User: The target is TsaE, a tRNA threonylcarbamoyladenosine biosynthesis protein from the Bacteroidota/Chlorobiota group: MKVYTSKSQEETIEIGKRYAADLSPGSVIGLKGNLGTGKTQFVKGIASYFHVSEIVNSPTFLIVNEYFADYGLFKGLKIFHFDLYRINNPEELTTIGFDEYINDKSSISLIEWSDIAEKYLNRHLKTVTFGYGENENERIIETE

The starting design is a 67-residue minibinder: MNNKEWEALFRFAKLVKEYAETGSLDLSEEEKEMLKEAWKKNREDMEEFFKENGEFEIAKKMLELIA

Here is the predicted structure of the unmutated complex.
Amino acid sequence: MKVYTSKSQEETIEIGKRYAADLSPGSVIGLKGNLGTGKTQFVKGIASYFHVSEIVNSPTFLIVNEYFADYGLFKGLKIFHFDLYRINNPEELTTIGFDEYINDKSSISLIEWSDIAEKYLNRHLKTVTFGYGENENERIIETE
Amino acid sequence: MNNKEWEALFRFAKLVKEYAETGSLDLSEEEKEMLKEAWKKNREDMEEFFKENGEFEIAKKMLELIA
């Protein structure tokens, strides 16, 4: 377990990039925290580590975006980026094929607003937790 | 790329980070052979990857330890 203090959006991205080295094929990671605490910036860092060239944005309305590592060492790795903010009932995850995504061993799943996914799976996910720090631009990031 | 190859690449990258942080490794002979084979098969891509991440010198030192 590590705790980071980020002082900017760029630092949050860099922390995500460093965290990516801890991942394995098939990793399913919960991202927990309030709006504006840096969840999507952290995902941008992970994506950059694996050489995803596509612009990373929160898929709040689409529920899931699929990114691919476009070149280099990890070319062809899939990253599934979920935002479950708008999901009200766990069974809605069945409709989107959630199990098929998270059981893909050639992928990494990064799940913003992951509490309902834990209810669906009836288990705790390995989690990164995001909070506000003392200063306006500060964020606290805790990795499991 | 097959699942074993990806596992080897992910493991290599994680070990470079762990070595950079702790200065030590605890690897079985099977893991050492897996890492050496991954490096042999992917040398140019791995060199480029670790250079971009500022970890090339650490990765080379790790390889010397497991030779």
């Amino acid at each position: 377990m590590k705790v980071y203090t980020s002082k900017s959006q760029e630092e949050t991205i860099e922390i995500g990039k460093r965290y990516a080295a801890d991942l394995s094929p098939g990793s399913v990671i919960g991202l927990k925290g309030n709006l504006g605490t840096g969840k999507t910036q952290f995902v941008k860092g992970i994506a950059s580590y694996f050489h995803v060239s596509e612009i990373v944005n929160s898929p709040t309305f689409l529920i899931v975006n699929e990114y691919f590592a476009d070149y280099g060492l990890f070319k062809g790795l899939k990253i599934f980026h979920f935002d479950l903010y708008r999901i009200n009932n766990p069974e809605e995850l069945t409709t989107i094929g959630f199990d098929e995504y998270i059981n893909d061993k050639s992928s990494i799943s990064l799940i913003e607003w992951s509490d309902i996914a834990e209810k669906y799976l009836n288990r705790h996910l390995k989690t990164v937790t995001f909070g506000y720090g003392e200063n306006e631009n500060e964020r606290i990031i805790e990795t499991e | 790329m097959n699942n074993k190859e990806w596992e080897a690449l992910f493991r290599f990258a994680k070990l470079v980070k762990e070595y950079a942080e702790t200065g030590s490794l605890d690897l079985s002979e099977e893991e050492k052979e897996m890492l050496k084979e991954a490096w042999k098969k992917n040398r140019e891509d791995m060199e480029e990857f670790f250079k971009e991440n500022g970890e090339f010198e650490i990765a080379k030192k790790m390889l010397e330890l497991i030779a």

How does it sit on the target?

Model: Structures and outcomes here are all computed: a prediction, not an assay, decides each comparison. On binder helix 1, F10 nestles among target L23, S24, P25, F50, F74, L77 and I108, flanked by binder W6 and L9. Binder K17 and E21 form salt bridges with target D22 and K2, respectively. From helix 2, binder D45, M46 and F49 gather around target loop residue L73, while binder E52 hydrogen-bonds to target H51. This design is our first reference, meaning the best so far, on which each round builds.

User: Tell me if the binder change E7→F compromises binding.

Model: Yes, predicted binding is compromised. On helix 1, the glutamate only grazes target P25, and the phenylalanine does no more. The contacts don't explain the loss, though leaving a greasy ring exposed may be costly.

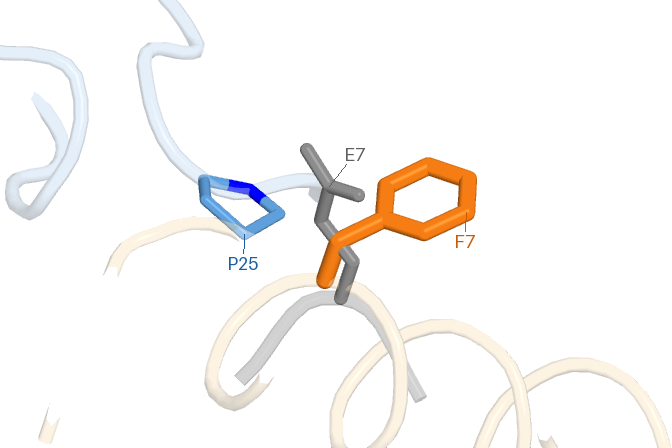
E7→F beside target P25, with the old side chain gray, the new one orange and target residues blue. Each close-up shows one of several predicted models, with close polar atoms joined by dashes; the text follows the consensus of the predictions, so the two can differ.

User: Would the A20→L variant outcompete the reference for the target?

Model: No, it is predicted to lose by a wide margin. Binder A20, on helix 1, has no lasting target contact, yet with leucine the binder has no reliable placement. Perhaps the larger side chain disturbs the binder's own packing.

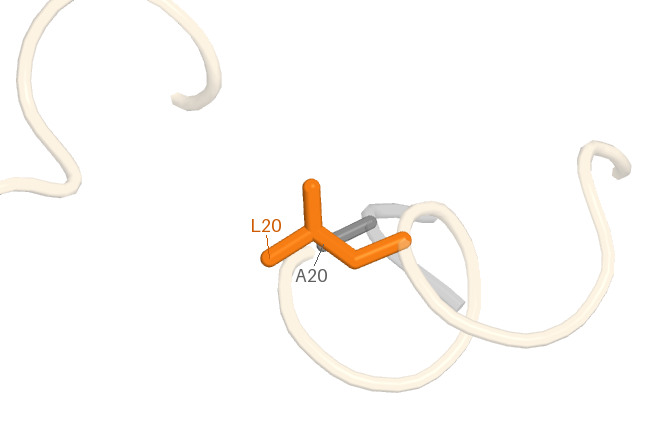
A20→L laid onto the reference pose, with no target residue near enough to draw.

User: In which direction does F49→Y push binding?

Model: Downward, in the prediction. Binder F49 rests against target Y49, L73 and F74. Tyrosine keeps the latter two contacts and hydrogen-bonds to target Y49. Elsewhere, binder N3, W6 and K14 gain interactions, but binder K17 loses its salt bridge to target D22. The hydroxyl may shift the whole fit, so added hydrogen bonds need not mean a gain.

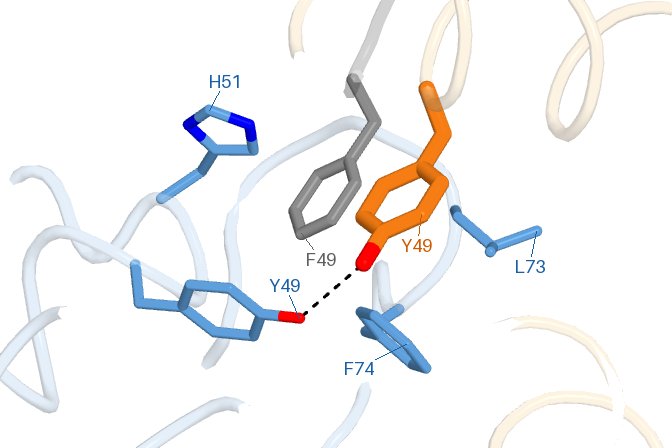
F49→Y among target Y49, H51, L73 and F74.

User: True or false: relative to the reference, W6→S with F49→Y would favor binding.

Model: False; the pair is expected to disfavor it. Binder W6 covers target P25, G76, L77 and S106, a surface serine is probably too small to span. The variant's pose is uncertain, though, and F49→Y is already unfavorable alone, so the serine's share is unclear.

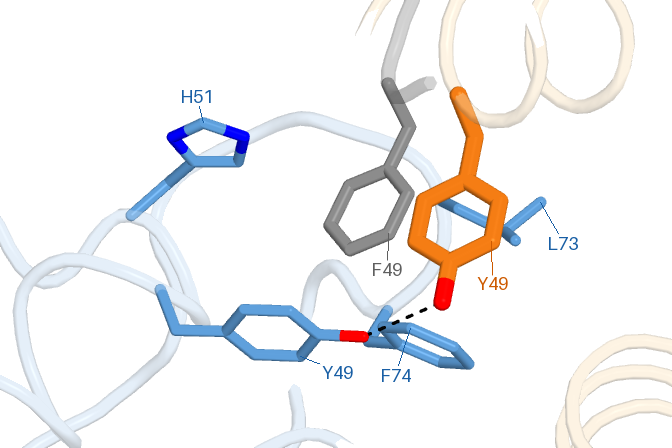
The F49→Y change of this pair, with target Y49, H51, L73 and F74.

User: Is binding lower or higher after F10→N?

Model: Far lower, as modelled. The phenylalanine fills the largely hydrophobic pocket around target F50, F74 and L77, and with asparagine no convincing pose emerges. A small polar amide is presumably a poor substitute for that ring.

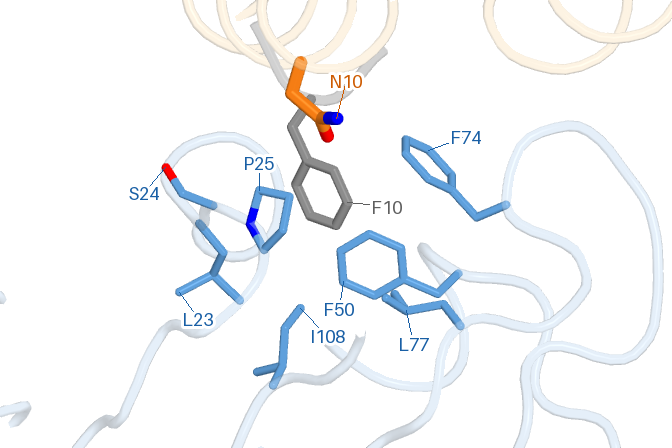
F10→N laid onto the reference pose, amid target L23, P25, F50, F74, L77 and I108.

User: Tell me if K17→L in the binder weakens binding.

Model: Yes, computed binding weakens. Although near the like-charged target K2, the lysine pairs with target D22, hydrogen-bonds to the backbone of target R18 and leans on target A21. Leucine can make neither polar interaction, which may be why its pose is unsettled.

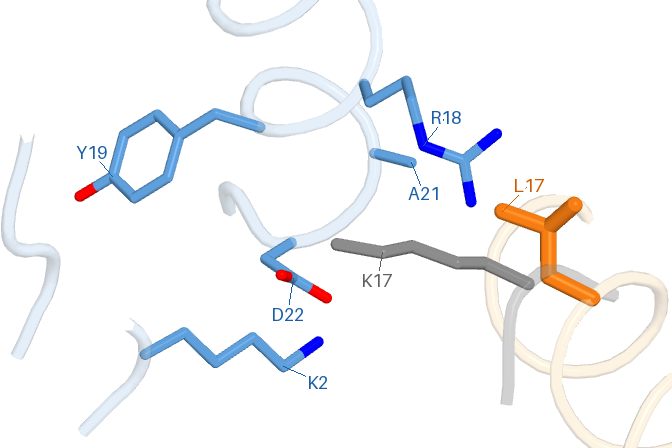
K17→L near target K2, R18, Y19, A21 and D22.

User: Would a variant with L9→F and E21→A outcompete the reference?

Model: No, it is expected to lose heavily. Binder L9 lies against target L73 and F74, and binder E21 pairs with target K2; the variant cannot be placed with confidence. Crowding by the ring, removal of the charge, or both could be responsible.

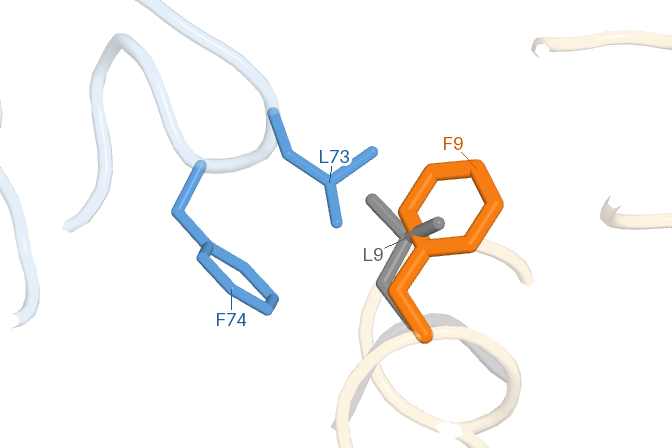
L9→F beside target L73 and F74.

User: Which way does D45→Y push binding?

Model: Sharply downward, by prediction. The aspartate on helix 2 touches target L73, whereas the tyrosine variant finds no dependable pose. A long aromatic side chain may be too bulky beside this target loop.

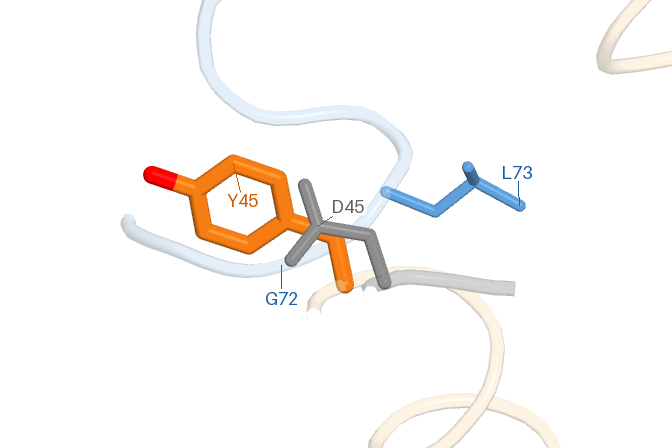
D45→Y next to target G72 and L73.

User: True or false: F49→N would favor binding over the reference.

Model: False; it strongly disfavors modelled binding. The ring that meets target Y49, L73 and F74 is gone, and the binder's placement becomes doubtful. Together with the tyrosine result, this suggests the site prefers a wholly nonpolar ring.

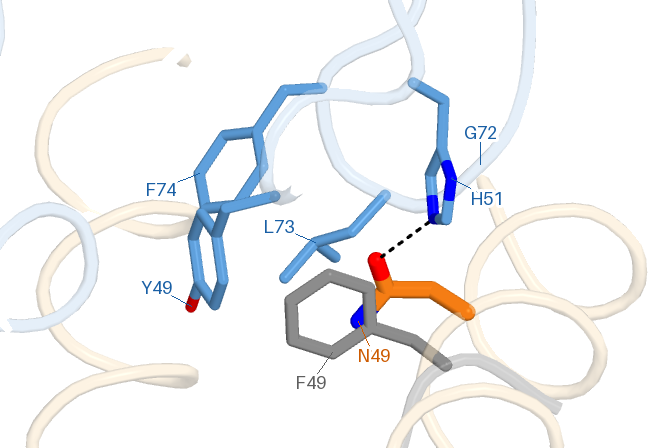
F49→N among target Y49, H51, G72, L73 and F74.

User: Is binding lower or higher after F10→R with E21→K?

Model: Predicted binding is much lower. No clear pose remains, but arginine would bring a charge into the pocket that binder F10 fills, and lysine would face target K2 with a like charge. Either could hurt, and this round doesn't separate them.

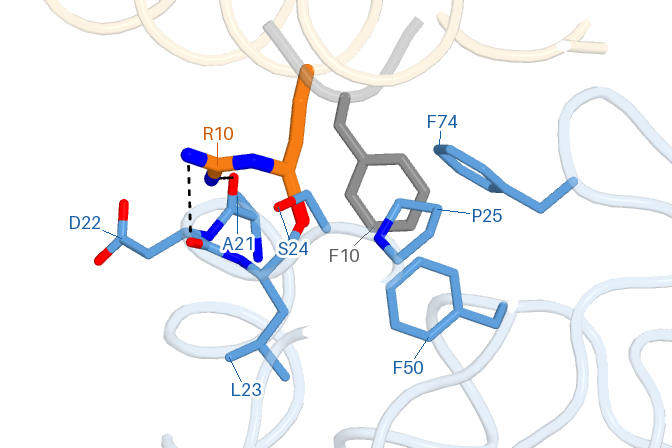
F10→R with target A21, D22, L23, S24, P25, F50 and F74.

User: Tell me if D45→L with N53→R compromises binding.

Model: It doesn't; it strengthens predicted binding, and this variant becomes the reference. Both changes are on helix 2. Leucine keeps the contact with target L73 and adds target G72. Binder N53 only brushes target K17 and Y49, while arginine settles against that tyrosine. A moderate nonpolar side chain plausibly suits the loop, and arginine has longer reach, but neither earns the credit alone.

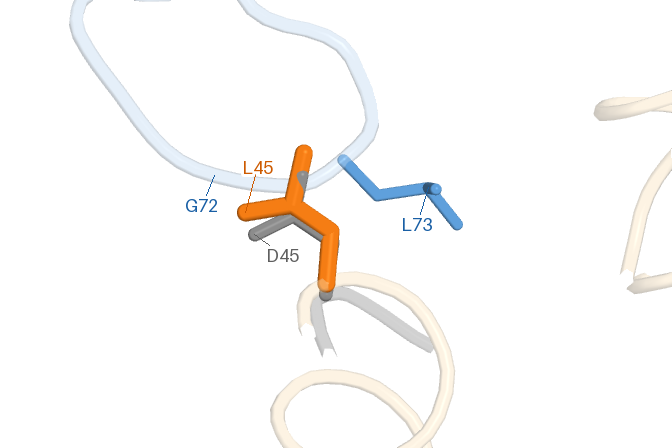
D45→L next to target G72 and L73.

User: Would W6→L with F10→R outcompete this new reference?

Model: No, it falls far behind in the prediction. The two helix 1 rings jointly cover target P25, F74 and L77, and without them the binder has no well-defined seat. Both variants carrying F10→R fare badly, consistent with a pocket that rejects charge, though neither isolates it.

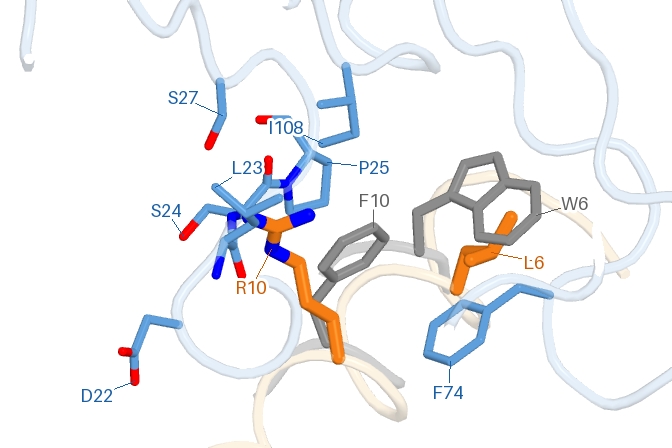
W6→L and F10→R laid onto the reference pose, near target L23, S24, P25, F74 and I108.

User: In which direction do L45→W and F49→W together push binding?

Model: Steeply downward, as computed. Binder L45 and F49 share target L73 between them, and the variant has no trustworthy pose. Two tryptophans a helical turn apart may simply overcrowd that spot.

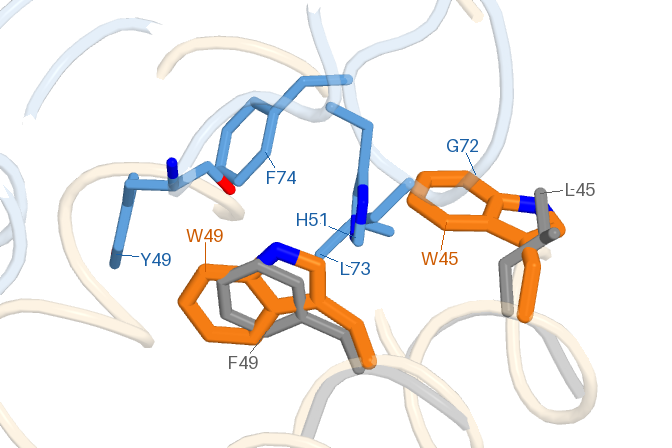
L45→W and F49→W laid onto the reference pose, by target Y49, H51, G72, L73 and F74.

User: True or false: F49→W with E52→Y would favor binding.

Model: False; predicted binding suffers greatly. Tryptophan retains target Y49, L73 and F74 and adds target H51. Tyrosine trades the glutamate's hydrogen bond to target H51 for packing against it, and hydrogen-bonds to target K17 and the backbone of target S48. The interface looks richer, so the contacts don't account for the drop.

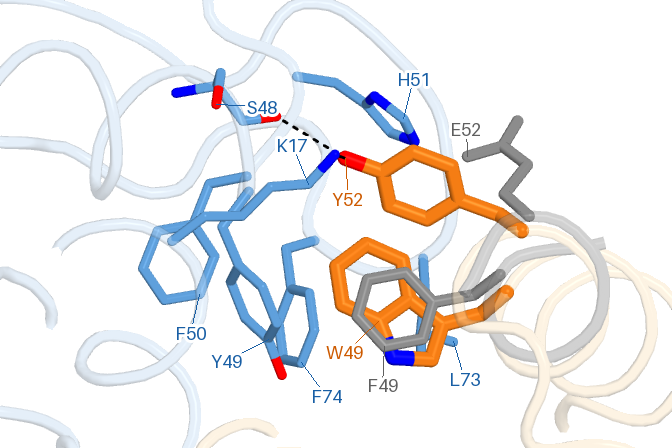
F49→W and E52→Y with target K17, S48, Y49, H51, L73 and F74.

User: Is binding lower or higher after M1→R?

Model: Higher, as modelled, so R1 joins the reference. Methionine, in the binder's opening loop, has no consistent partner, while arginine hydrogen-bonds to the backbone of target L73. Its length and hydrogen-bond donors may help fasten this edge of the interface.

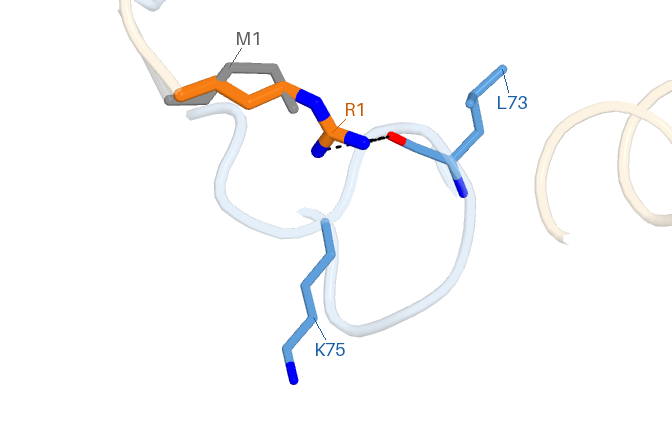
M1→R near target L73 and K75.

User: Tell me if E7→Y with F10→T compromises binding.

Model: Yes, severely, according to the prediction. In the reference, binder E7 rests on target P25 and binder F10 occupies its pocket; the variant's position is unresolved. Threonine is probably too small and polar there, as asparagine seems to be. A ring at binder position 7 is also unfavorable in the first round, so both changes may contribute.

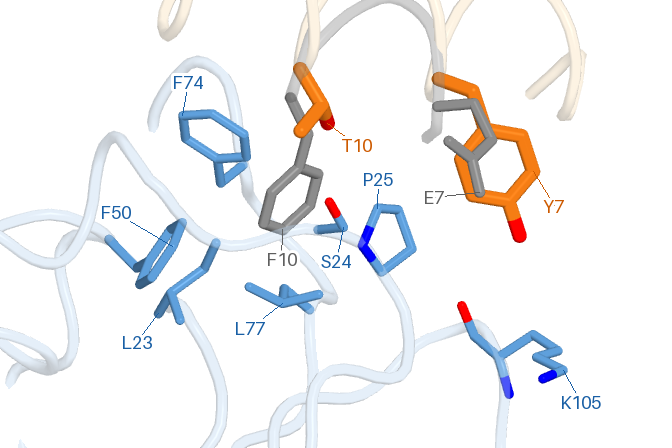
E7→Y and F10→T laid onto the reference pose, near target L23, P25, F50, F74, L77 and K105.

User: Would L45→F with E52→G outcompete the reference?

Model: No, it is predicted to lose. Phenylalanine meets target G72 and L73 just as leucine does, while glycine gives up the hydrogen bond to target H51. Binder N3 gains contact with target K105. The missing bond, glycine's tendency to loosen helices, or the ring's bulk could each matter.

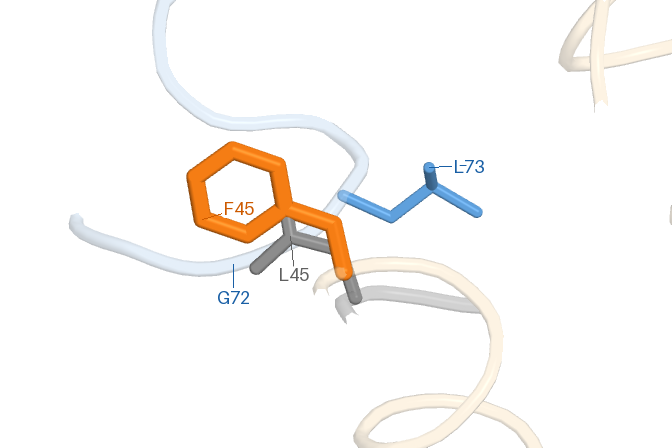
L45→F next to target G72 and L73.

User: Which way does A59→V push binding?

Model: Upward, in the prediction, and V59 is carried into the reference. Neither side chain has a lasting target contact from this helix 3 position, but binder F49 now also reaches target H51. Valine may act indirectly, adjusting how the binder's helices sit together.

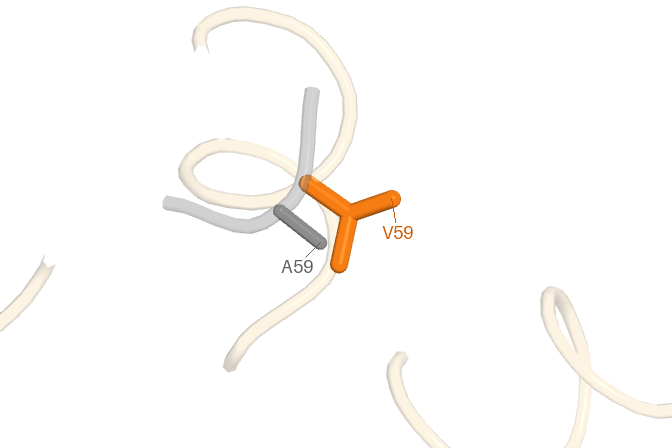
A59→V, with no target residue near enough to draw.

User: True or false: on this reference, binder K17→L would favor binding.

Model: False; it is expected to disfavor binding greatly. Leucine merely skims target A21, without the salt bridge to target D22 or the hydrogen bond to the backbone of target R18. Losing in both backgrounds suggests that lysine's charged tip matters here.

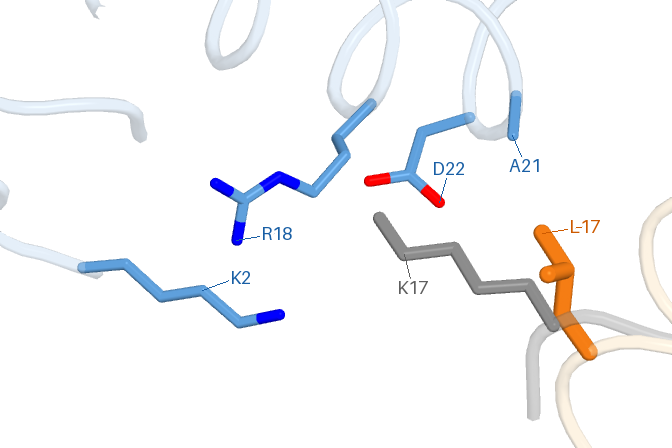
K17→L near target K2, R18, A21 and D22.

User: Which design is best overall?

Model: The one carrying M1→R, D45→L, N53→R and A59→V. It has a confidently modelled interface and is predicted to bind far better than the start: RNNKEWEALFRFAKLVKEYAETGSLDLSEEEKEMLKEAWKKNRELMEEFFKERGEFEIVKKMLELIA

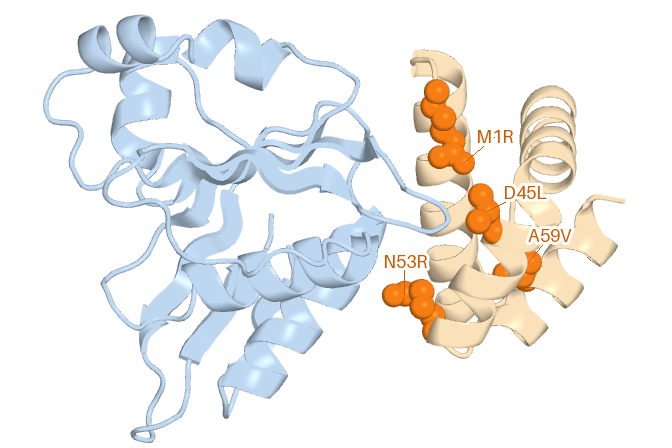
The whole final complex, with the target pale blue, the binder pale orange and side chains that differ from the start as orange spheres.

User: What does this target want from a binder?

Model: The predictions favor a hydrophobic center built on two binder phenylalanines: F10 in the pocket lined by target L23, F50, F74, L77 and I108, and F49 against target Y49, L73 and F74. Binder W6, L9 and M46 extend that surface, though their individual contributions are untested. Beside it, they favor lysine at binder position 17, reaching target D22 and the backbone of target R18.

Around the rim, they favor binder L45 and R53 as a pair, and R1 bonding to the backbone of target L73. Binder E52 keeps its hydrogen bond to target H51, although it is only ever replaced alongside another change. Away from the interface, valine is preferred to alanine at binder position 59.

In the binder, the predictions argue against polar replacements at positions 10 and 49, leucine at 17 or 20, and aromatic rings at 7 or 45. Tryptophan at 49 also looks unpromising, though it appears only in paired changes. They favor side chains whose size and polarity match the site over those that simply touch more of the target.